The target is TsaE from Anaplasma, a protein involved in making the tRNA modification threonylcarbamoyladenosine.

Target sequence: MLSCRYEGLDLLSLRRVARELAGSLRGGMVVALRGNLGVGKTAFSREIIDCFSGEDFLGSPTFSLVHEYSTPAFSLYHVDLYRLSTLKEVQEVGFFDFCDNNLVLVEWPDILDGVVPFDVNVRITHSSDIEEMVRDVEIEWSKA

Starting minibinder, 64 residues: QVNLYAKSEEQLIDNMEYTKIFIKFFIKKIKEAKSGKDFEYASFNARKFIALYLANLEVLEEKQ

In silico complex, binder last:
């Protein structure tokens, strides 16, 4: 297990870390994005999406559940499972159909713990209870 | 690392049911593989999901 930890990031630095991570991502990978509401999971996801796709960012998938973006070699899926409470619901949105050779970014992934062996786990937390504009980020890569 | 010991027996059984979907998918990919590269991709993924299935089973058996 390889890991990196970044402390005290502002939004610009958070985006820079996301771009750096995107350089190691490939089709067929599933990326878990963990953290509380408003911590920056969607902003982090957007930056990754922008590295792979020329399509306009479709916004947060919290209510739509799944957004698909085209890349030259695969599809990129931006998924939010916050509103789902069972694996049956996850199946019904087609999640288990995306995980063939595509890059999948999953916000609120906890329901998939024990079901999907995430290739990358990103955890974003506020650095301080007082200053919500500053984040810590931990990234863990699963060994293949 | 996922802490499977925090999962209930029902959750572990559910995890195994859905992990099986991936296993079946990648076994089909192994059967359909037309190149060594495709075979290796499918085999690698099948092994990952089999390992996860067995991890859930091991924890479930310890709880019983």
């Amino acid at each position: 297990m390889l890991s990196c930890r970044y402390e005290g990031l502002d939004l610009l630095s958070l985006r820079r870390v996301a771009r750096e991570l995107a350089g190691s991502l490939r089709g067929g990978m599933v990326v878990a994005l963990r953290g509380n509401l408003g911590v920056g999971k969607t902003a982090f996801s957007r930056e990754i999406i922008d590295c792979f796709s020329g399509e306009d960012f479709l916004g947060s998938p919290t209510f739509s559940l799944v957004h698909e973006y085209s890349t030259p070699a695969f599809s990129l899926y931006h998924v939010d499972l916050y509103r789902l409470s069972t694996l049956k619901e996850v199946q019904e949105v087609g999640f288990f159909d995306f995980c063939d050779n595509n890059l999948v970014l999953v916000e609120w992934p906890d329901i998939l713990d024990g079901v999907v062996p995430f290739d990358v786990n990103v955890r974003i937390t506020h650095s301080s209870d007082i200053e919500e504009m500053v984040r810590d980020v931990e990234i863990e890569w699963s060994k293949a | 690392q996922v802490n499977l010991y925090a999962k209930s027996e029902e959750q572990l059984i559910d995890n195994m049911e859905y992990t099986k979907i991936f296993i079946k998918f990648f076994i089909k990919k192994i059967k359909e593989a037309k190149s060594g590269k495709d075979f290796e991709y499918a085999s690698f993924n099948a092994r990952k999901f089999i390992a996860l299935y067995l991890a859930n089973l091991e924890v479930l058996e310890e709880k019983q």

The site combines a helical patch of the target, including L87, Q91 and F96, with a largely nonpolar loop stretch, G114 to P117, flanked by acidic D113 and D119. The binder's first helix sets Y18 and F22 against the helical patch, and its second sets K48, F49 and L52 against the loop. All structures and outcomes here are a model's predictions, plausible but unconfirmed by experiment. Each variant is made from and compared with the baseline, the best design so far.

Problem: Identify the impact of N56L on predicted binding strength.

Solution: Predicted strength decreases. N56, in the binder's second helix, hydrogen-bonds to the backbone of target G114. Leucine's side chain cannot make that bond, which may be why the variant has no reliable placement on the target.

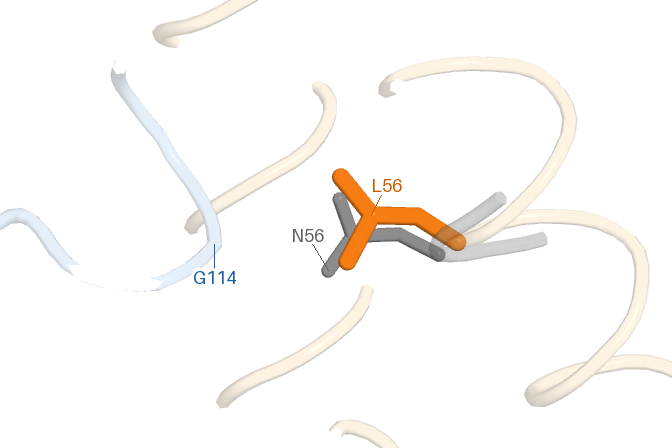
N56L beside target G114, with the old side chain gray, the new one orange and the target blue. Here and below, any dashes link polar atoms that lie close in one sampled model; the text goes by what most predictions agree on, which may be fewer bonds.

Problem: Is binding expected to be preserved in the T19V variant?

Solution: Preserved and improved, the model predicts. In the first helix, threonine only grazes target G114 and V115, whereas valine packs against V115. A methyl in place of a hydroxyl probably suits this nonpolar neighbor. T19V joins the baseline.

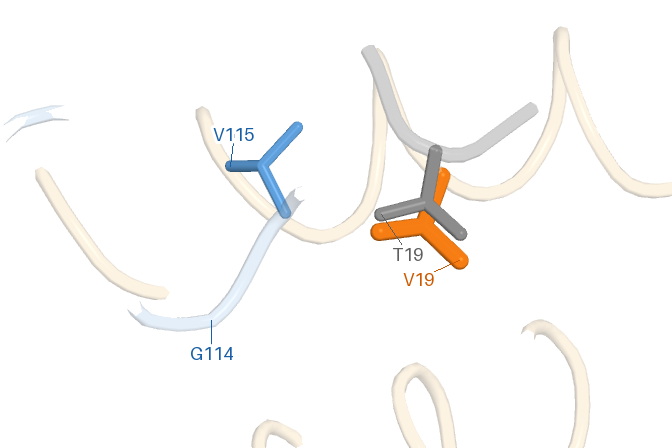
T19V with target G114 and V115.

Problem: What is the expected binding outcome of N15K?

Solution: Probably greatly diminished binding. N15, in the first helix, hydrogen-bonds to the backbone of target D113 and rests against G114 and V115. With lysine, no convincing complex forms, perhaps because the longer, charged side chain fits poorly there.

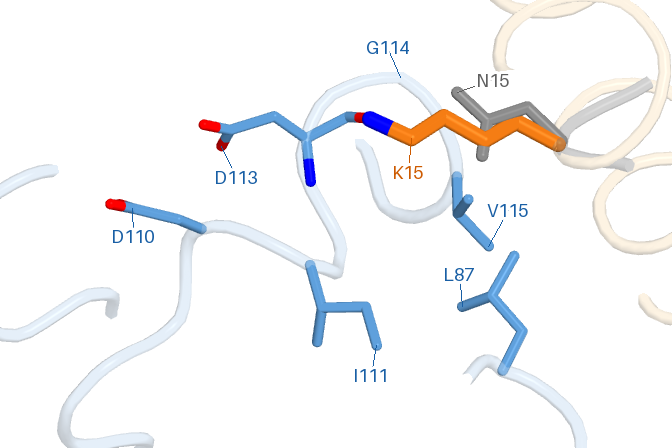
N15K with target L87, D110, I111 and D113 to V115.

Problem: Would F44Y be a predicted gain or loss for binding?

Solution: Neither one, so the baseline stays. Both rings reach from the second helix to target A144. Tyrosine adds a hydrogen bond to the backbone of target K143, without evident benefit.

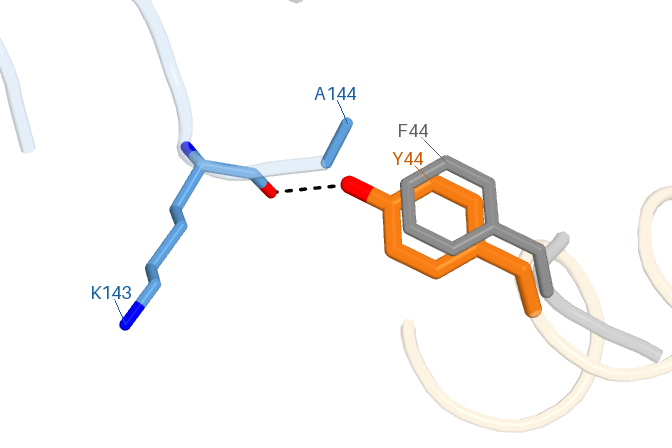
F44Y with target K143 and A144.

Problem: Classify the combined effect of D14K, F49Y and N56T on modelled binding as increased, decreased or unchanged.

Solution: Decreased. Y49 keeps the contact with target P117, but K14 finds no stable partner and T56 loses the bond to target G114. Binder K7, N15 and Y18 also lose hydrogen bonds. Position 56 is a plausible cause, given N56L, but is not isolated here.

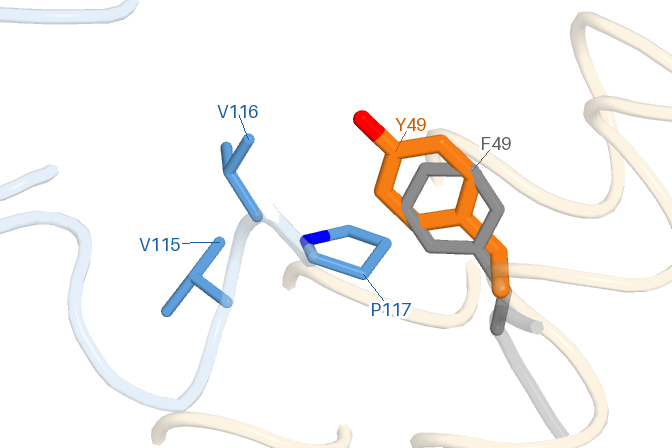
F49Y with target V115, V116 and P117.

Problem: Consider D14Y. Does it raise, lower or preserve predicted binding?

Solution: Lowers it. Aspartate, in the first helix, hardly reaches target L87, while tyrosine packs against it. The contacts do not explain the loss.

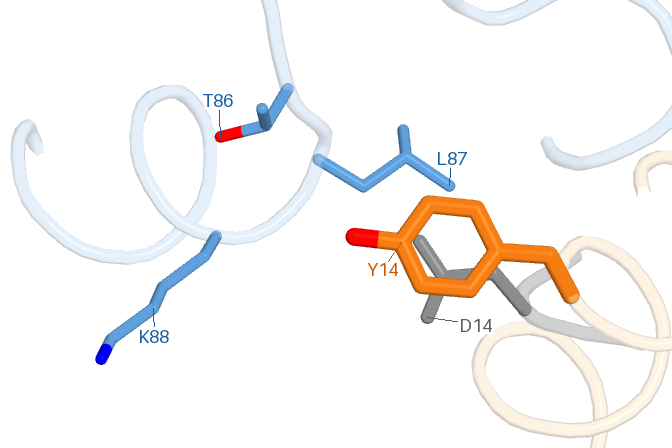
D14Y with target T86, L87 and K88.

Problem: Identify the joint impact of Q1R, L4V, K7F and L52E on binding strength.

Solution: Predicted strength falls sharply, leaving no dependable bound structure. In the baseline, K7 in the binder's opening loop bonds to the backbone of target D110 and D113, and L52 covers target G114 to P117. Putting a charge on that nonpolar stretch is probably costly, though the other changes may contribute.

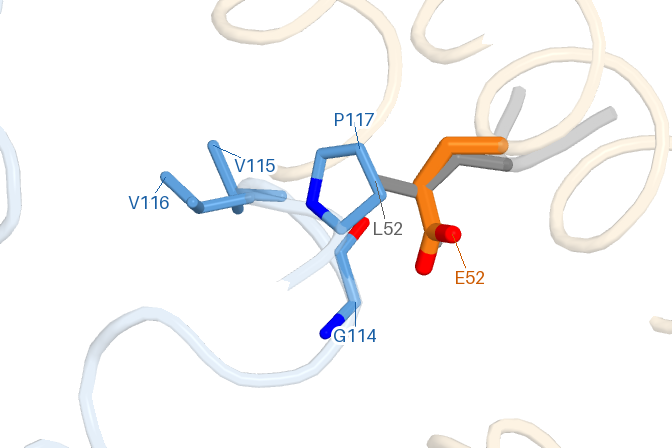
L52E with target G114 to P117.

Problem: Is binding preserved in the variant with E9I, D14E, N15K and L52V?

Solution: No, it is predicted to fall. Position 9 still makes no steady contact, E14 packs against target L87, and V52 keeps target V115 and P117 while releasing G114 and V116. K15 retains the backbone bond to target D113 but loses G114, and the opening loop sheds contacts. N15K is a suspect, having hurt alone.

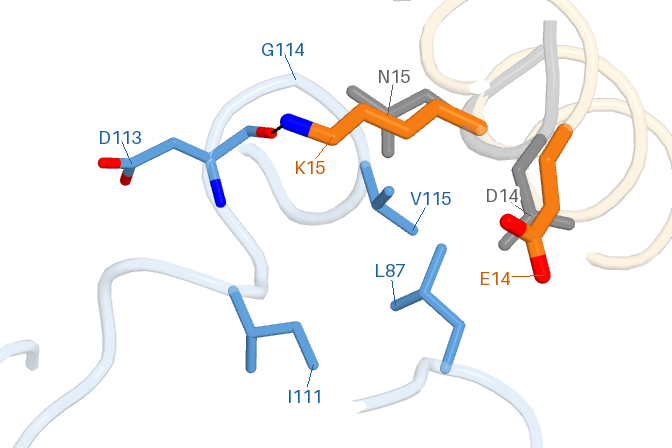
N15K and D14E with target L87, I111 and D113 to V115.

Problem: What is the expected binding outcome of Q1S, N15K and F44Y together?

Solution: Probably much weaker binding, with no trustworthy docked arrangement. Q1 only brushes target E140 and F44Y alone is neutral, so disturbing N15's fit against the target loop is the likeliest cause.

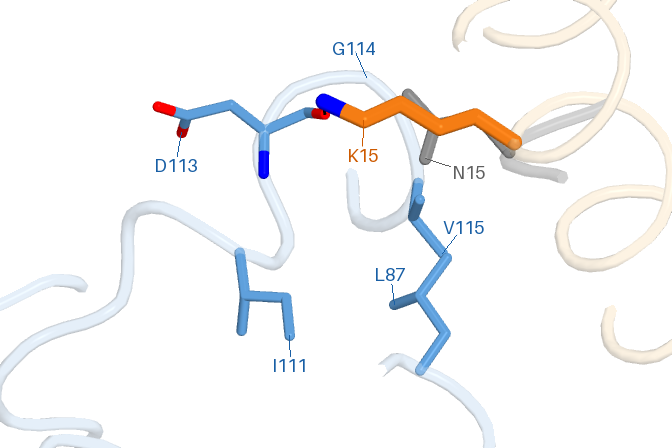
N15K with target L87, I111 and D113 to V115.

Problem: Would Y18F, V19A, K48L and L52E together be a gain or a loss?

Solution: A large predicted loss, and the binder cannot be reliably placed. The changes remove the hydroxyl that bonds to target Q91, shrink the side chain against V115, eliminate the charge paired with D119 and put glutamate on the nonpolar stretch. Their effects cannot be separated.

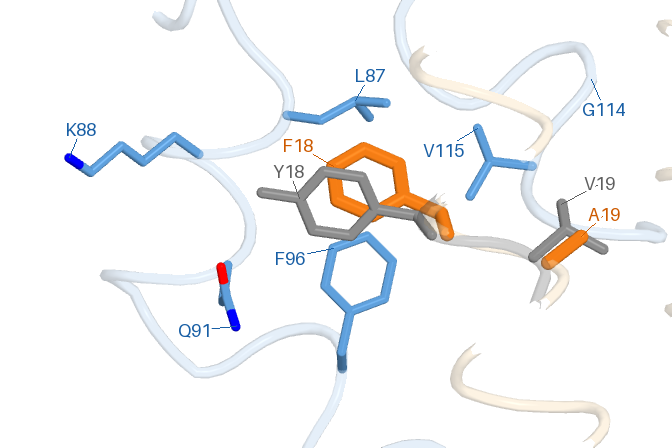
Y18F and V19A, laid onto the baseline's pose, with target L87, K88, Q91, F96, G114 and V115.

Problem: Classify the effect of L4Y, F25K and L52V on computed binding as increased, decreased or unchanged.

Solution: Greatly increased, and all three join the baseline. Y4 packs against target G114, which leucine only skims. In the first helix, F25 scarcely meets target D100, whereas K25 lies against it and bonds to the backbone of target F96. Lysine plausibly suits this acidic neighborhood. The smaller V52 retains target V115 and P117, binder F22 gains target C99 and V116, and binder N15 loses its backbone bond. No single change can claim the gain.

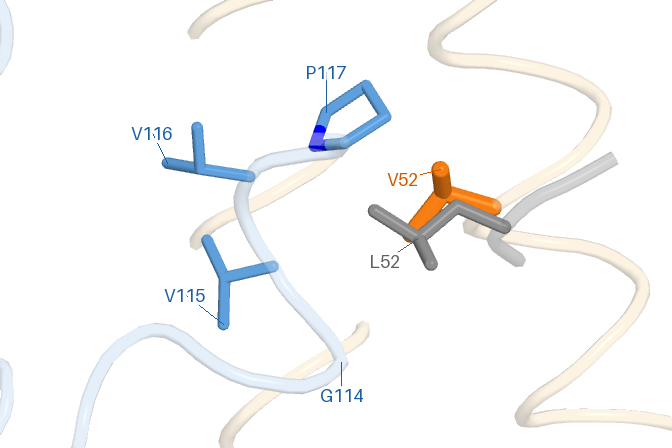
L52V with target G114 to P117.

Problem: Consider K7F, D14T, V19T and F49Y together. Do they raise, lower or preserve predicted binding?

Solution: They roughly preserve it, and the baseline stays. F7 trades a backbone bond to target D113 for packing against D113 and G114, while T19 trades packing against target V115 for a backbone bond. Y49 adds target V116, and position 14 remains peripheral. Gains and losses may cancel.

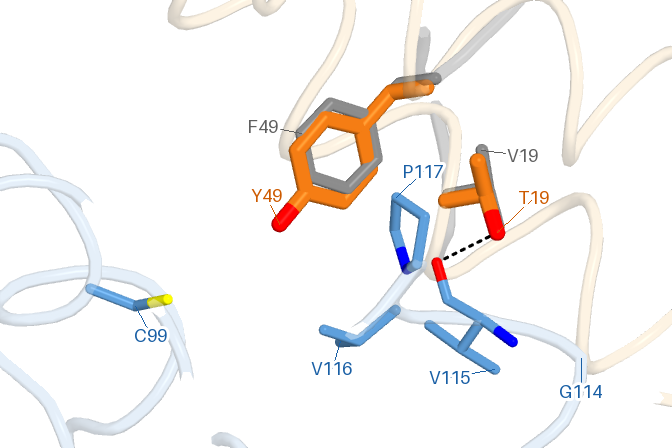
F49Y and V19T with target C99 and G114 to P117.

Problem: Identify the joint impact of Y4R, Y18F, V19R and I21L on binding strength.

Solution: Predicted strength drops steeply, and no credible complex emerges. All four original residues pack against the target: Y4 at G114, Y18 across the helical patch, V19 at V115 and I21 at F96. A long, charged arginine at position 19 may be especially disruptive, but is not tested alone.

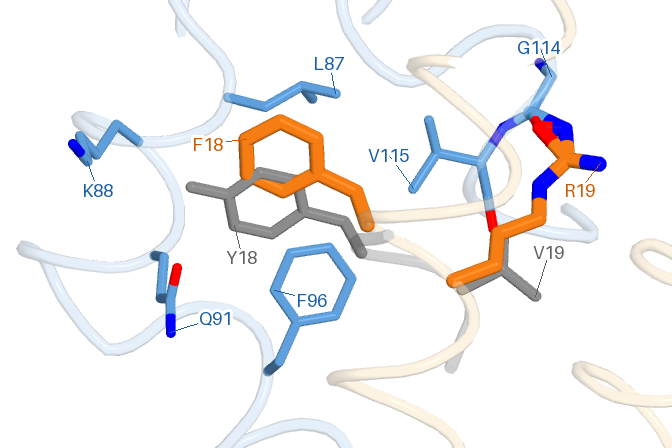
Y18F and V19R with target L87, K88, Q91, F96, G114 and V115.

Problem: Is binding preserved in the variant with D14E, F44Y, N45Q and F49Y?

Solution: Preserved and improved in the prediction, so all four join the baseline. The longer E14 packs against target L87, Y44 meets target A144, which F44 no longer steadily contacts, and Q45 grazes target G28. Y49 stays on target P117. Binder F22 gains target F95, and K25 adds backbone bonds to target D97 and C99. The benefit may be shared among these adjustments.

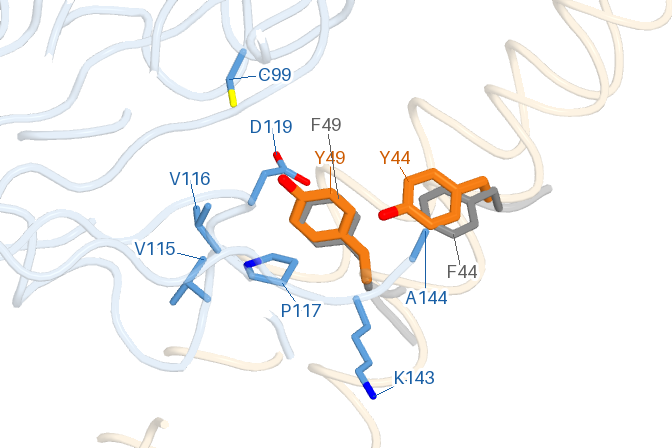
F49Y and F44Y with target C99, V115 to P117, D119, K143 and A144.

Problem: What is the expected binding outcome of Y4K?

Solution: Probably diminished binding. Lysine loses the ring's contact with target G114, and binder V2 leaves target D113. Glycine leaves its backbone exposed, and a flat ring may lie there better than a flexible chain.

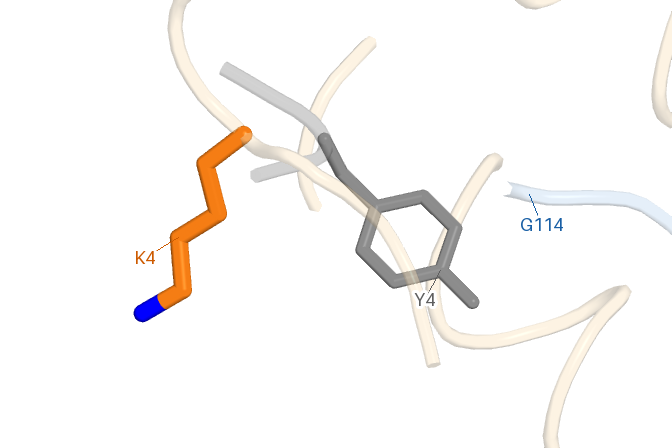
Y4K with target G114.

Problem: Would Y4Q be a gain or a loss for binding?

Solution: A predicted loss. The same contacts disappear, along with that between binder F22 and target V116. Glutamine is uncharged, so the missing ring probably explains both results better than charge does.

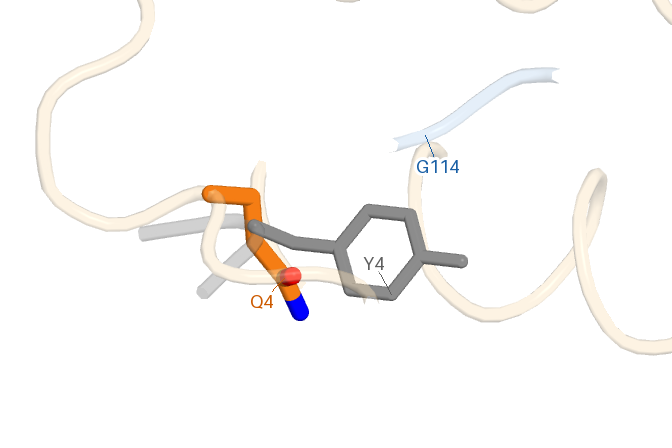
Y4Q with target G114.

The best design carries L4Y, D14E, T19V, F25K, F44Y, N45Q, F49Y and L52V. Its interface is modelled with confidence, and it is predicted to bind far better than the start.

Final sequence: QVNYYAKSEEQLIENMEYVKIFIKKFIKKIKEAKSGKDFEYASYQARKYIAVYLANLEVLEEKQ

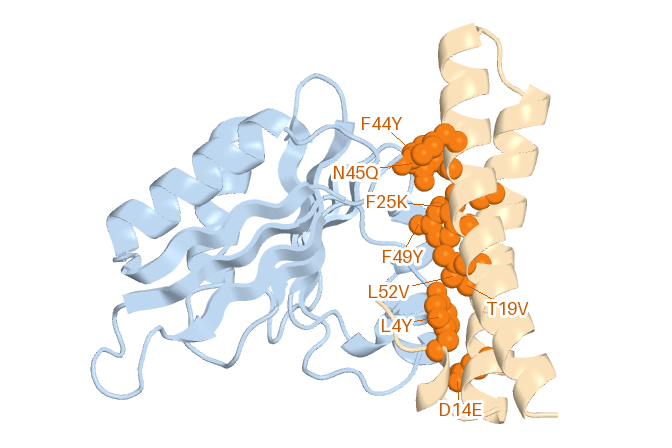
The final complex, with the target pale blue, the binder pale orange and side chains that differ from the start as orange spheres.

Against this target, the predictions favor uncharged cover for the G114 to P117 stretch: tyrosine at binder position 4, valine at 19, an aromatic ring at 49, valine or leucine at 52, and asparagines at 15 and 56, the latter bonding to the target backbone. Binder Y18, I21 and F22 supply nonpolar packing around target F96. At the edges, binder K25 bonds to the target backbone, while K29 and K48 pair with target D100 and D119, although none of these six is tested alone. The predictions disfavor lysine at 15, replacing N56 with leucine or threonine, flexible polar side chains at 4 and tyrosine at 14. On the weaker evidence of combined changes, they also disfavor glutamate at 52, arginine at 19 and removing the hydroxyl of Y18.